Researcher: How does a nanobody hold on to a set of strands where greasy side chains lie among charged ones, and the backbone needs hydrogen-bond partners? That is the problem posed by this site on a bacterial ferrous iron transporter FeoA-like domain-containing protein.

The target sequence is: MKKSNITAEKQLLLKKLSMANSGDEGRIVSVHGDNRFLSRITSMGLTIGSAINVIQNENKRPILVHARDTMIAINRKECEKILLEVMEK

The starting nanobody is: QVQLQESGGGLVQAGGSLRLSCAASGNIGSINIMGWYRQAPGKERELVAGIGVAGITNYADSVKGRFTISRDNAKNTVYLQMNSLKPEDTAVYYCAVVGFPNLYFGEGADYWGQGTQVTVSS

The two are predicted to dock like this:
């Protein structure tokens, strides 16, 4: 099965932060939203090109990421608006 | 509307090097993954290497340390430097692109080049 048989450690893909798995390492390639949202994301240090590590993604909880030596909890609706380039485990 | 133009294939002795290039024309979008697949006679097409616009790379285990993928985002061009070539690297190499809205690289691609033959003689 070609689609699922690329080793998880080697799979490069684009995914929404809301769909990221614990252990995913990636960079932000897109953030969409109104100016208020963009300012808020930027104030947390999350801009295009930022490296992030996804620490925890559990249903009905904010998604916990590590960026710039800080741990950041981002609510799930905001994570829907952030697109990552990731290596999936 | 999207065309991928590969170049750089050919015949080389084992231990030699080749550099493949692939330029995309048309609108592939600003957010994409470009890369290379290869297919040897009688084998399935396999991923060789991929690189996204943010520069994150992946490689097949069989080429890691010998092949280097790079890209020029301004030109929508991807390169594959192939060093220490072996006869088992002999294959048709295909440039491939995945763009929005199909966001997965490794399960196939939205656009394919025509392929360029690489033949490594012993």
């Amino acid at each position: 099965m070609k689609k699922s048989n690329i080793t998880a450690e080697k799979q490069l893909l684009l995914k929404k932060l809301s769909m990221a798995n614990s252990g995913d390492e990636g960079r932000i390639v897109s953030v969409h939203g109104d100016n208020r949202f963009l300012s808020r994301i930027t104030s947390m240090g999350l801009t295009i090109g930022s490296a992030i590590n996804v620490i925890q993604n559990e249903n009905k909880r904010p998604i916990l990421v590590h960026a710039r030596d800080t741990m950041i909890a981002i609510n799930r609706k905001e994570c829907e608006k952030i697109l990552l380039e990731v290596m999936e485990k | 509307q999207v065309q991928l133009q590969e170049s750089g294939g050919g015949l080389v002795q084992a231990g030699g090097s080749l550099r493949l290039s692939c330029a995309a024309s048309g609108n592939i979008g600003s957010i994409n993954i470009m890369g290379w697949y290869r297919q040897a006679p009688g084998k399935e097409r396999e991923l060789v290497a991929g690189i996204g616009v943010a520069g994150i790379t992946n490689y097949a285990d069989s080429v890691k340390g010998r092949f280097t993928i790079s890209r020029d985002n301004a030109k929508n061009t991807v390169y594959l430097q192939m060093n220490s070539l072996k006869p088992e690297d002999t294959a048709v190499y295909y440039c491939a692109v995945v763009g929005f809205p199909n966001l997965y690289f490794g399960e196939g691609a939205d656009y394919w080049g025509q392929g360029t033959q690489v033949t490594v003689s012993s």

Modeller: All the structures and binding effects here are computed, and none is measured. Each step edits the nanobody and is compared with the reference, the best design so far.

Researcher: How do I33T, I51K and Y59K change affinity for the target?

Modeller: They are predicted to lower it sharply. In CDR1, I33 rests against target L12, L13 and L14. In CDR2, I51 only grazes target L12, and Y59 makes no lasting contact. The variant has no reliable pose. Losing hydrophobic packing at 33 is one plausible cause.

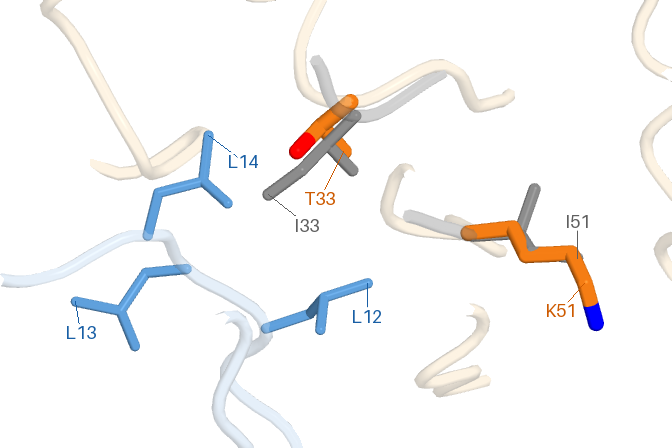
I33T and I51K laid onto the earlier pose, with old side chains gray, new ones orange, and target L12, L13 and L14 blue. The close-ups each come from a single predicted structure, whose polar contacts are dashed; the text counts only contacts that most of the models share.

Researcher: Do G99R, L103T and Y104R, all in CDR3, strengthen or weaken the complex?

Modeller: They strengthen it in the prediction, making this the reference. R104 keeps the tyrosine's contact with target L13 and adds a hydrogen bond to target Q11 and a salt bridge with target E88, which may explain the gain. T103 retains leucine's packing and backbone bond with target L14, which the binder's F100 now meets too. Position 99 stays unengaged.

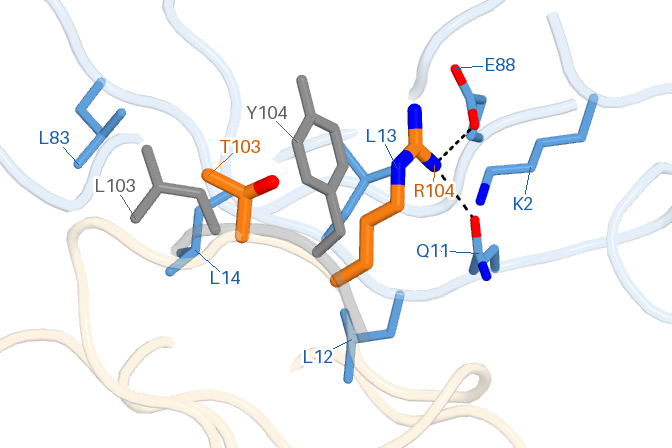
Y104R and L103T with target Q11, L13, L14 and E88.

Researcher: Is complex formation favoured or disfavoured by A54L and E107P?

Modeller: Disfavoured, as modelled. In CDR2, L54 keeps alanine's contacts with target R27 and E85 and reaches target V29, which the binder's V53 leaves. In CDR3, P107 gives up glutamate's hydrogen bond to target Q11, and nearby F105 loses its backbone bond with target L12. Proline may distort that loop.

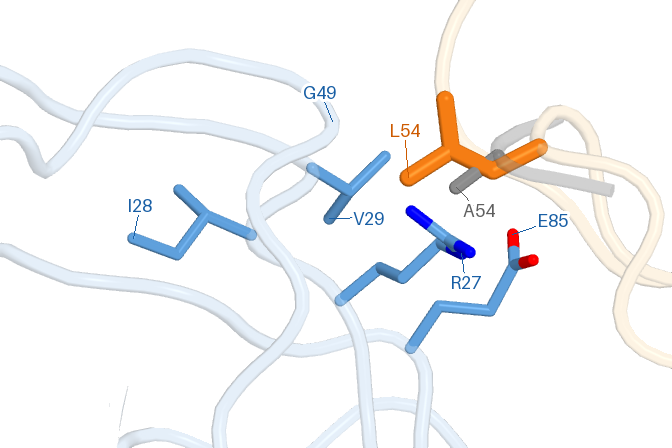
A54L with target R27, V29 and E85.

Researcher: What do G52E and V53Y in CDR2 do to affinity?

Modeller: Predicted affinity falls steeply. G52 lies just within reach of target L12 and E85, while V53 touches target V29 and bonds through its backbone to target E85. No dependable pose emerges, perhaps because the larger side chains have no room.

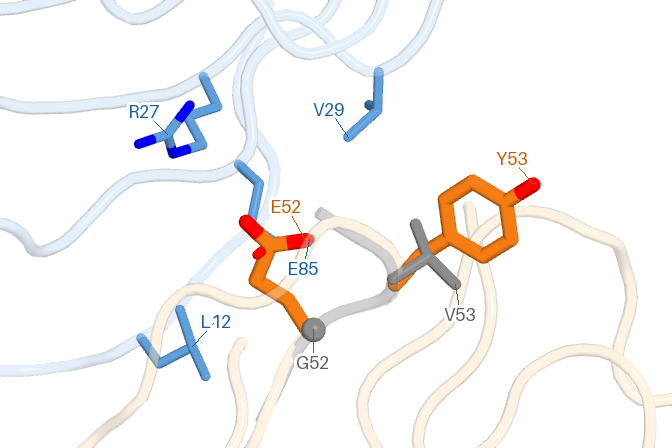
G52E and V53Y laid onto the earlier pose, with target L12, V29 and E85.

Researcher: Do A54V and F105L strengthen or weaken the complex?

Modeller: Neither, by the prediction, so the reference stays. V54 adds contact with target V29, as does the binder's I31, but G55 in CDR2 loses its backbone bond to target E85. L105 preserves the backbone bond with target L12, which needs no aromatic ring.

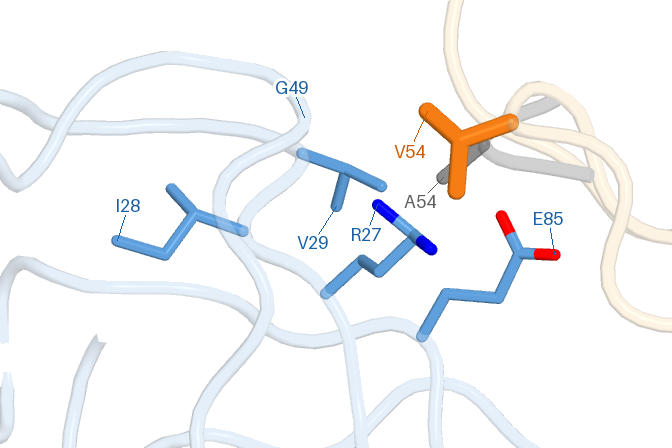
A54V with target R27, V29 and E85.

Researcher: Is complex formation favoured by G52L and R104G?

Modeller: It is predicted to be strongly disfavoured. Glycine at 104 removes the side chain that engages target Q11, L13 and E88, and leucine at 52 adds bulk near target L12 and E85. Either could be why the variant cannot be placed with confidence.

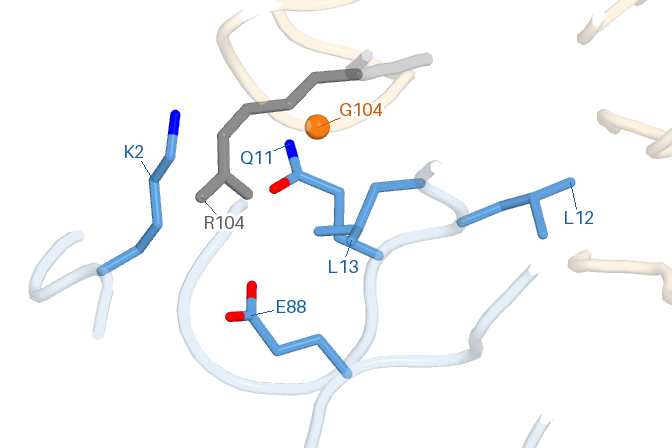
R104G laid onto the earlier pose, with target Q11, L13 and E88.

Researcher: How do G52N and F100W change affinity?

Modeller: They are expected to lower it greatly. In the reference, F100 lies against target L14 and L83. Tryptophan might overfill that spot, or asparagine might crowd CDR2 where glycine fits, but the pose is too uncertain to tell.

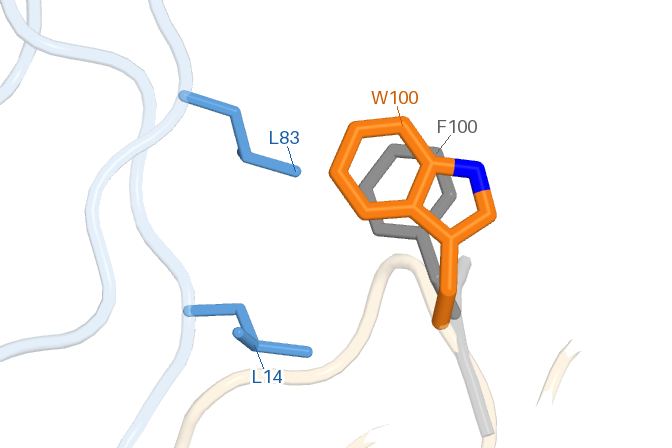
F100W laid onto the earlier pose, with target L14 and L83.

Researcher: Is the complex stronger or weaker with I33G and G50A?

Modeller: Much weaker in the prediction, with no settled pose. Glycine strips away the side chain covering target L12, L13 and L14, which seems the likelier cause. Alanine also adds a methyl group where CDR2 skims target L12.

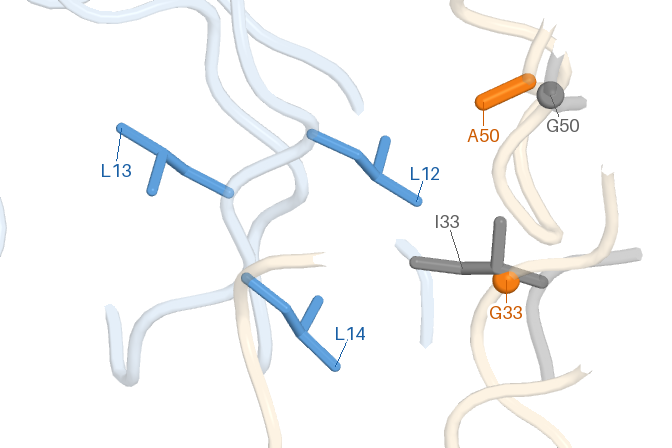
I33G and G50A with target L12, L13 and L14.

Researcher: Do A54L, F100Y and R104Y favour or disfavour complex formation?

Modeller: They strongly disfavour it, as computed. Y104 touches target Q11 and L13 but lacks arginine's hydrogen bond and salt bridge. Y100 leaves target L83 and only brushes target L14. L54 reaches target V29, yet the binder's G55 and I56 lose their backbone bonds to target E85. Both loops appear to suffer.

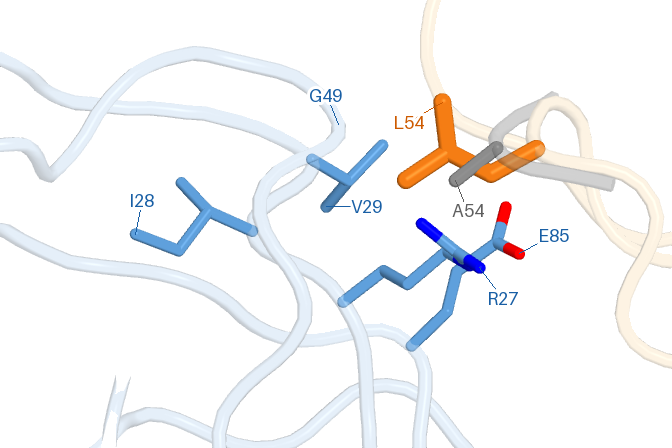
A54L with target R27, V29 and E85.

Researcher: What happens to affinity with I33Y and I56Y?

Modeller: It is predicted to drop a long way. In CDR2, I56 nestles among target L12, G26, R27, E85 and M87, sharing that leucine with the binder's I33. The variant has no trustworthy pose, suggesting that tyrosine fits poorly in one or both places.

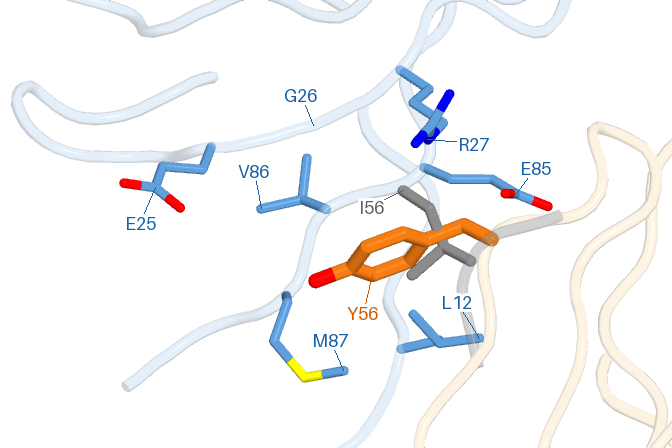
I56Y with target L12, R27, E85 and M87.

Researcher: Does I56Y paired with T103V strengthen or weaken the complex?

Modeller: It greatly weakens the modelled complex. Y56 reaches target E25 and hydrogen-bonds to the backbone of target G26, but loses target L12. V103 keeps threonine's contacts with target L14, so suspicion falls on the lost packing at 56.

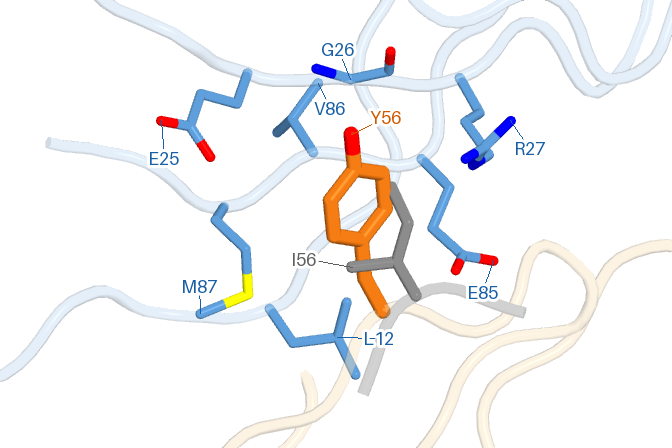
I56Y with target L12, E25 and G26.

Researcher: Is complex formation favoured or disfavoured by R99N and P101V in CDR3?

Modeller: Strongly favoured in the prediction, and this becomes the reference. Neither old residue has a steady contact, whereas V101 presses on target L14 and N99 grazes it. The backbone bond with that leucine passes from the binder's T103 to N102. The binder's F105 settles against target L12, while its F100 gives up packing on target L14 and L83. The loop seems to find a better fit, though neither edit can take the credit alone.

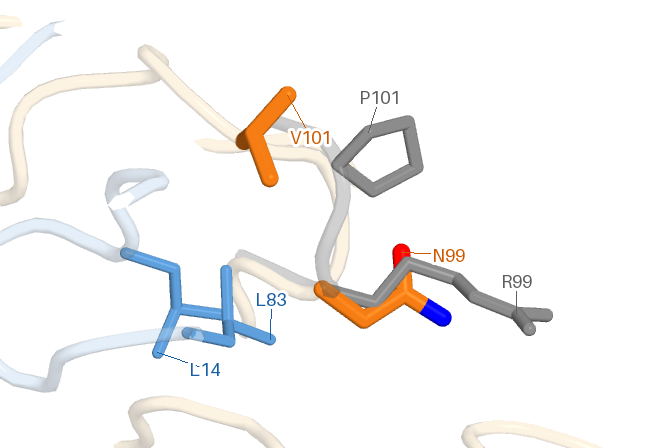
P101V and R99N with target L14 and L83, the old binder laid onto the new pose.

Researcher: How do I33W and R104K change affinity?

Modeller: Computed affinity is far lower, and no clear pose remains. Tryptophan may be too large for isoleucine's place on target L12, L13 and L14. Lysine keeps the positive charge, but may not reproduce arginine's bonds to target Q11 and E88.

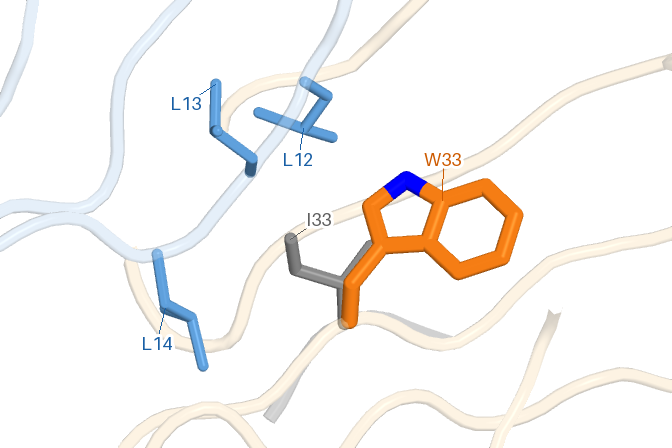
I33W laid onto the earlier pose, with target L12, L13 and L14.

Researcher: Do I51F, G52R and I56Q strengthen or weaken the complex?

Modeller: They are predicted to weaken it severely. Positions 51 and 52, both marginal contacts of target L12, gain bulk, and the closely packed I56 turns polar. Without a reliable pose, crowding and lost hydrophobic contact are only possibilities.

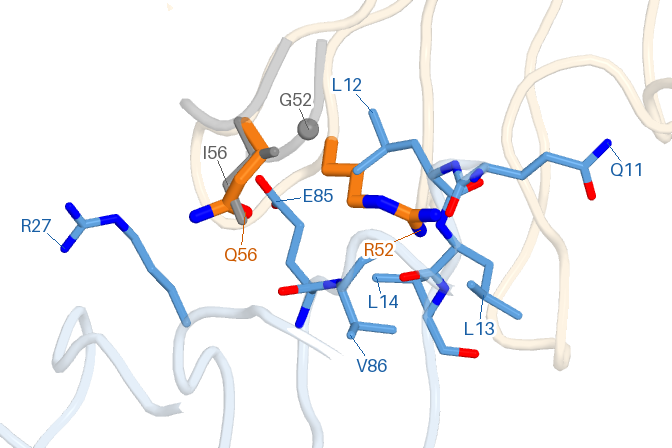
I56Q and G52R laid onto the earlier pose, with target L12, R27 and E85.

Researcher: Is complex formation favoured by I56T and F105L?

Modeller: It is disfavoured, as modelled. T56 gains a hydrogen bond to target E85 but loses packing on target G26, R27 and M87. L105 keeps its backbone bond with target L12 without phenylalanine's packing there. The new bond apparently cannot repay those losses.

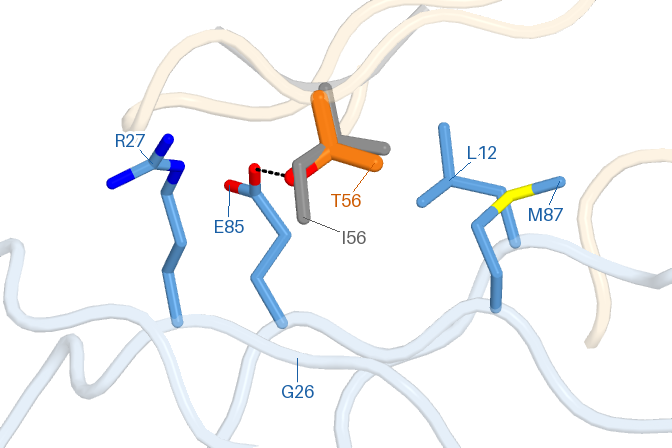
I56T with target G26, R27, E85 and M87.

Researcher: What do F100K and T103K do to affinity?

Modeller: They are predicted to raise it, and both pass into the reference. Before and after, position 100 only skims target L14, and 103 target L12 and L13. The binder's V101 gains packing on target L83, while its F105 loses packing on target L12. These contacts do not clearly explain the gain.

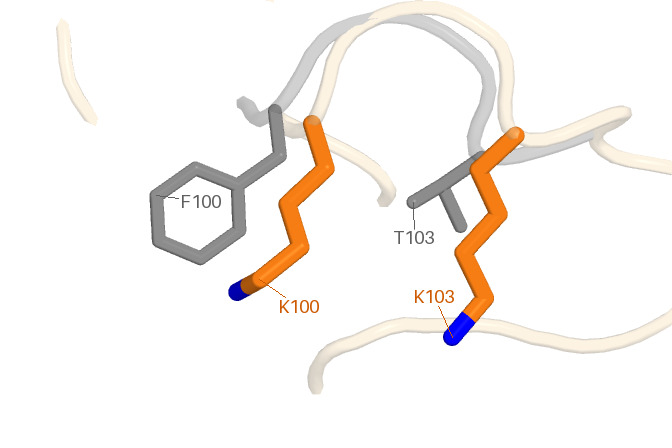
T103K and F100K, with no target residue close enough to be drawn.

Researcher: Do N58M and K100M strengthen or weaken the complex?

Modeller: They do neither in the prediction, so the reference stands. In CDR2, M58 trades asparagine's hydrogen bond to the backbone of target K10 for packing on target Q11 and L12, and still meets target M87. That may be an even exchange. Position 100 remains peripheral.

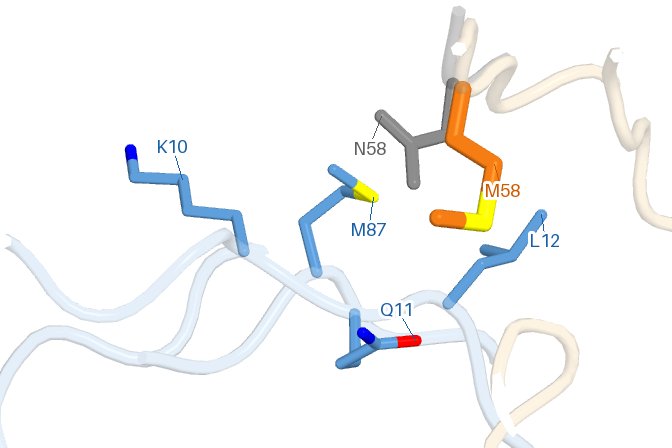
N58M with target K10, Q11, L12 and M87.

Researcher: Is complex formation favoured or disfavoured by I31Y and I56R?

Modeller: Heavily disfavoured, as computed. R56 loses target L12 and brings a positive charge close to target R27. In CDR1, Y31 keeps target V29 and L83 but swaps target L14 for S30. Repulsion and poorer cover of the leucines could both contribute.

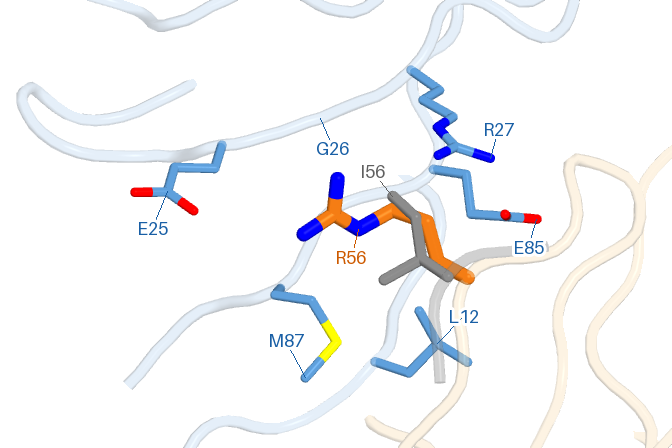
I56R with target L12, E25, R27 and E85.

Researcher: How do I56T, K100Y and R104Y change affinity?

Modeller: They are expected to lower it. T56 again hydrogen-bonds to target E85 while losing target G26 and R27. Y104 replaces the salt bridge to target E88 with packing and a hydrogen bond, probably a poorer match for that charge. Y100, like lysine, hardly reaches target L14.

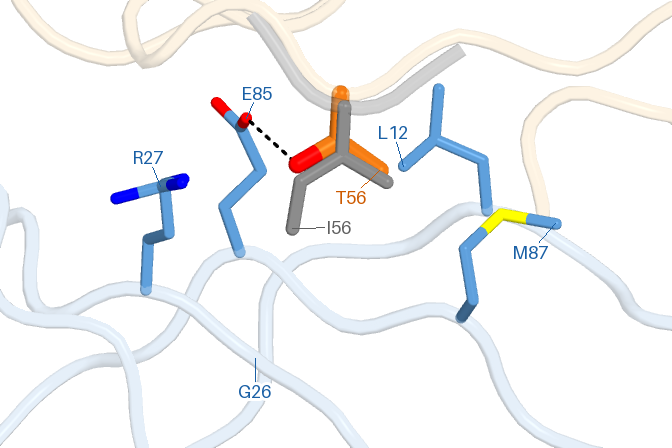
I56T with target G26, R27 and E85.

Researcher: Which design ranks best overall?

Modeller: The one carrying G99N, F100K, P101V, L103K and Y104R relative to the start. It is predicted to bind far better, and its interface is modelled with confidence.

Its sequence is: QVQLQESGGGLVQAGGSLRLSCAASGNIGSINIMGWYRQAPGKERELVAGIGVAGITNYADSVKGRFTISRDNAKNTVYLQMNSLKPEDTAVYYCAVVNKVNKRFGEGADYWGQGTQVTVSS

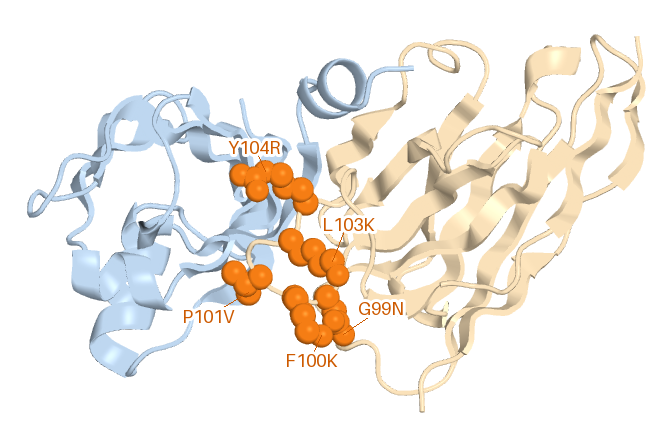
The whole final complex, with the target pale blue, the binder pale orange, and side chains that differ from the start as orange spheres.

Researcher: What does this target want from a binder?

Modeller: The predictions favour medium-sized aliphatic side chains over its hydrophobic residues: I31 on target L14, V29 and L83, I33 on target L12 to L14, I56 between target L12, R27 and M87, and V101 on target L83. They also favour backbone hydrogen bonds, from binder residues 53 to 56 to target E85, and from the binder's N102 and F105 to target L14 and L12. Arginine suits position 104, where it pairs with target E88. There seems to be more freedom at 58, and at 100 in the final loop, where methionine does about as well.

The predictions argue against adding a side chain at G52, making I33 or I56 smaller, polar or aromatic, placing positive charge beside target R27, and giving up R104. Those edits always come with others, so each warning is an inference from the pattern across variants.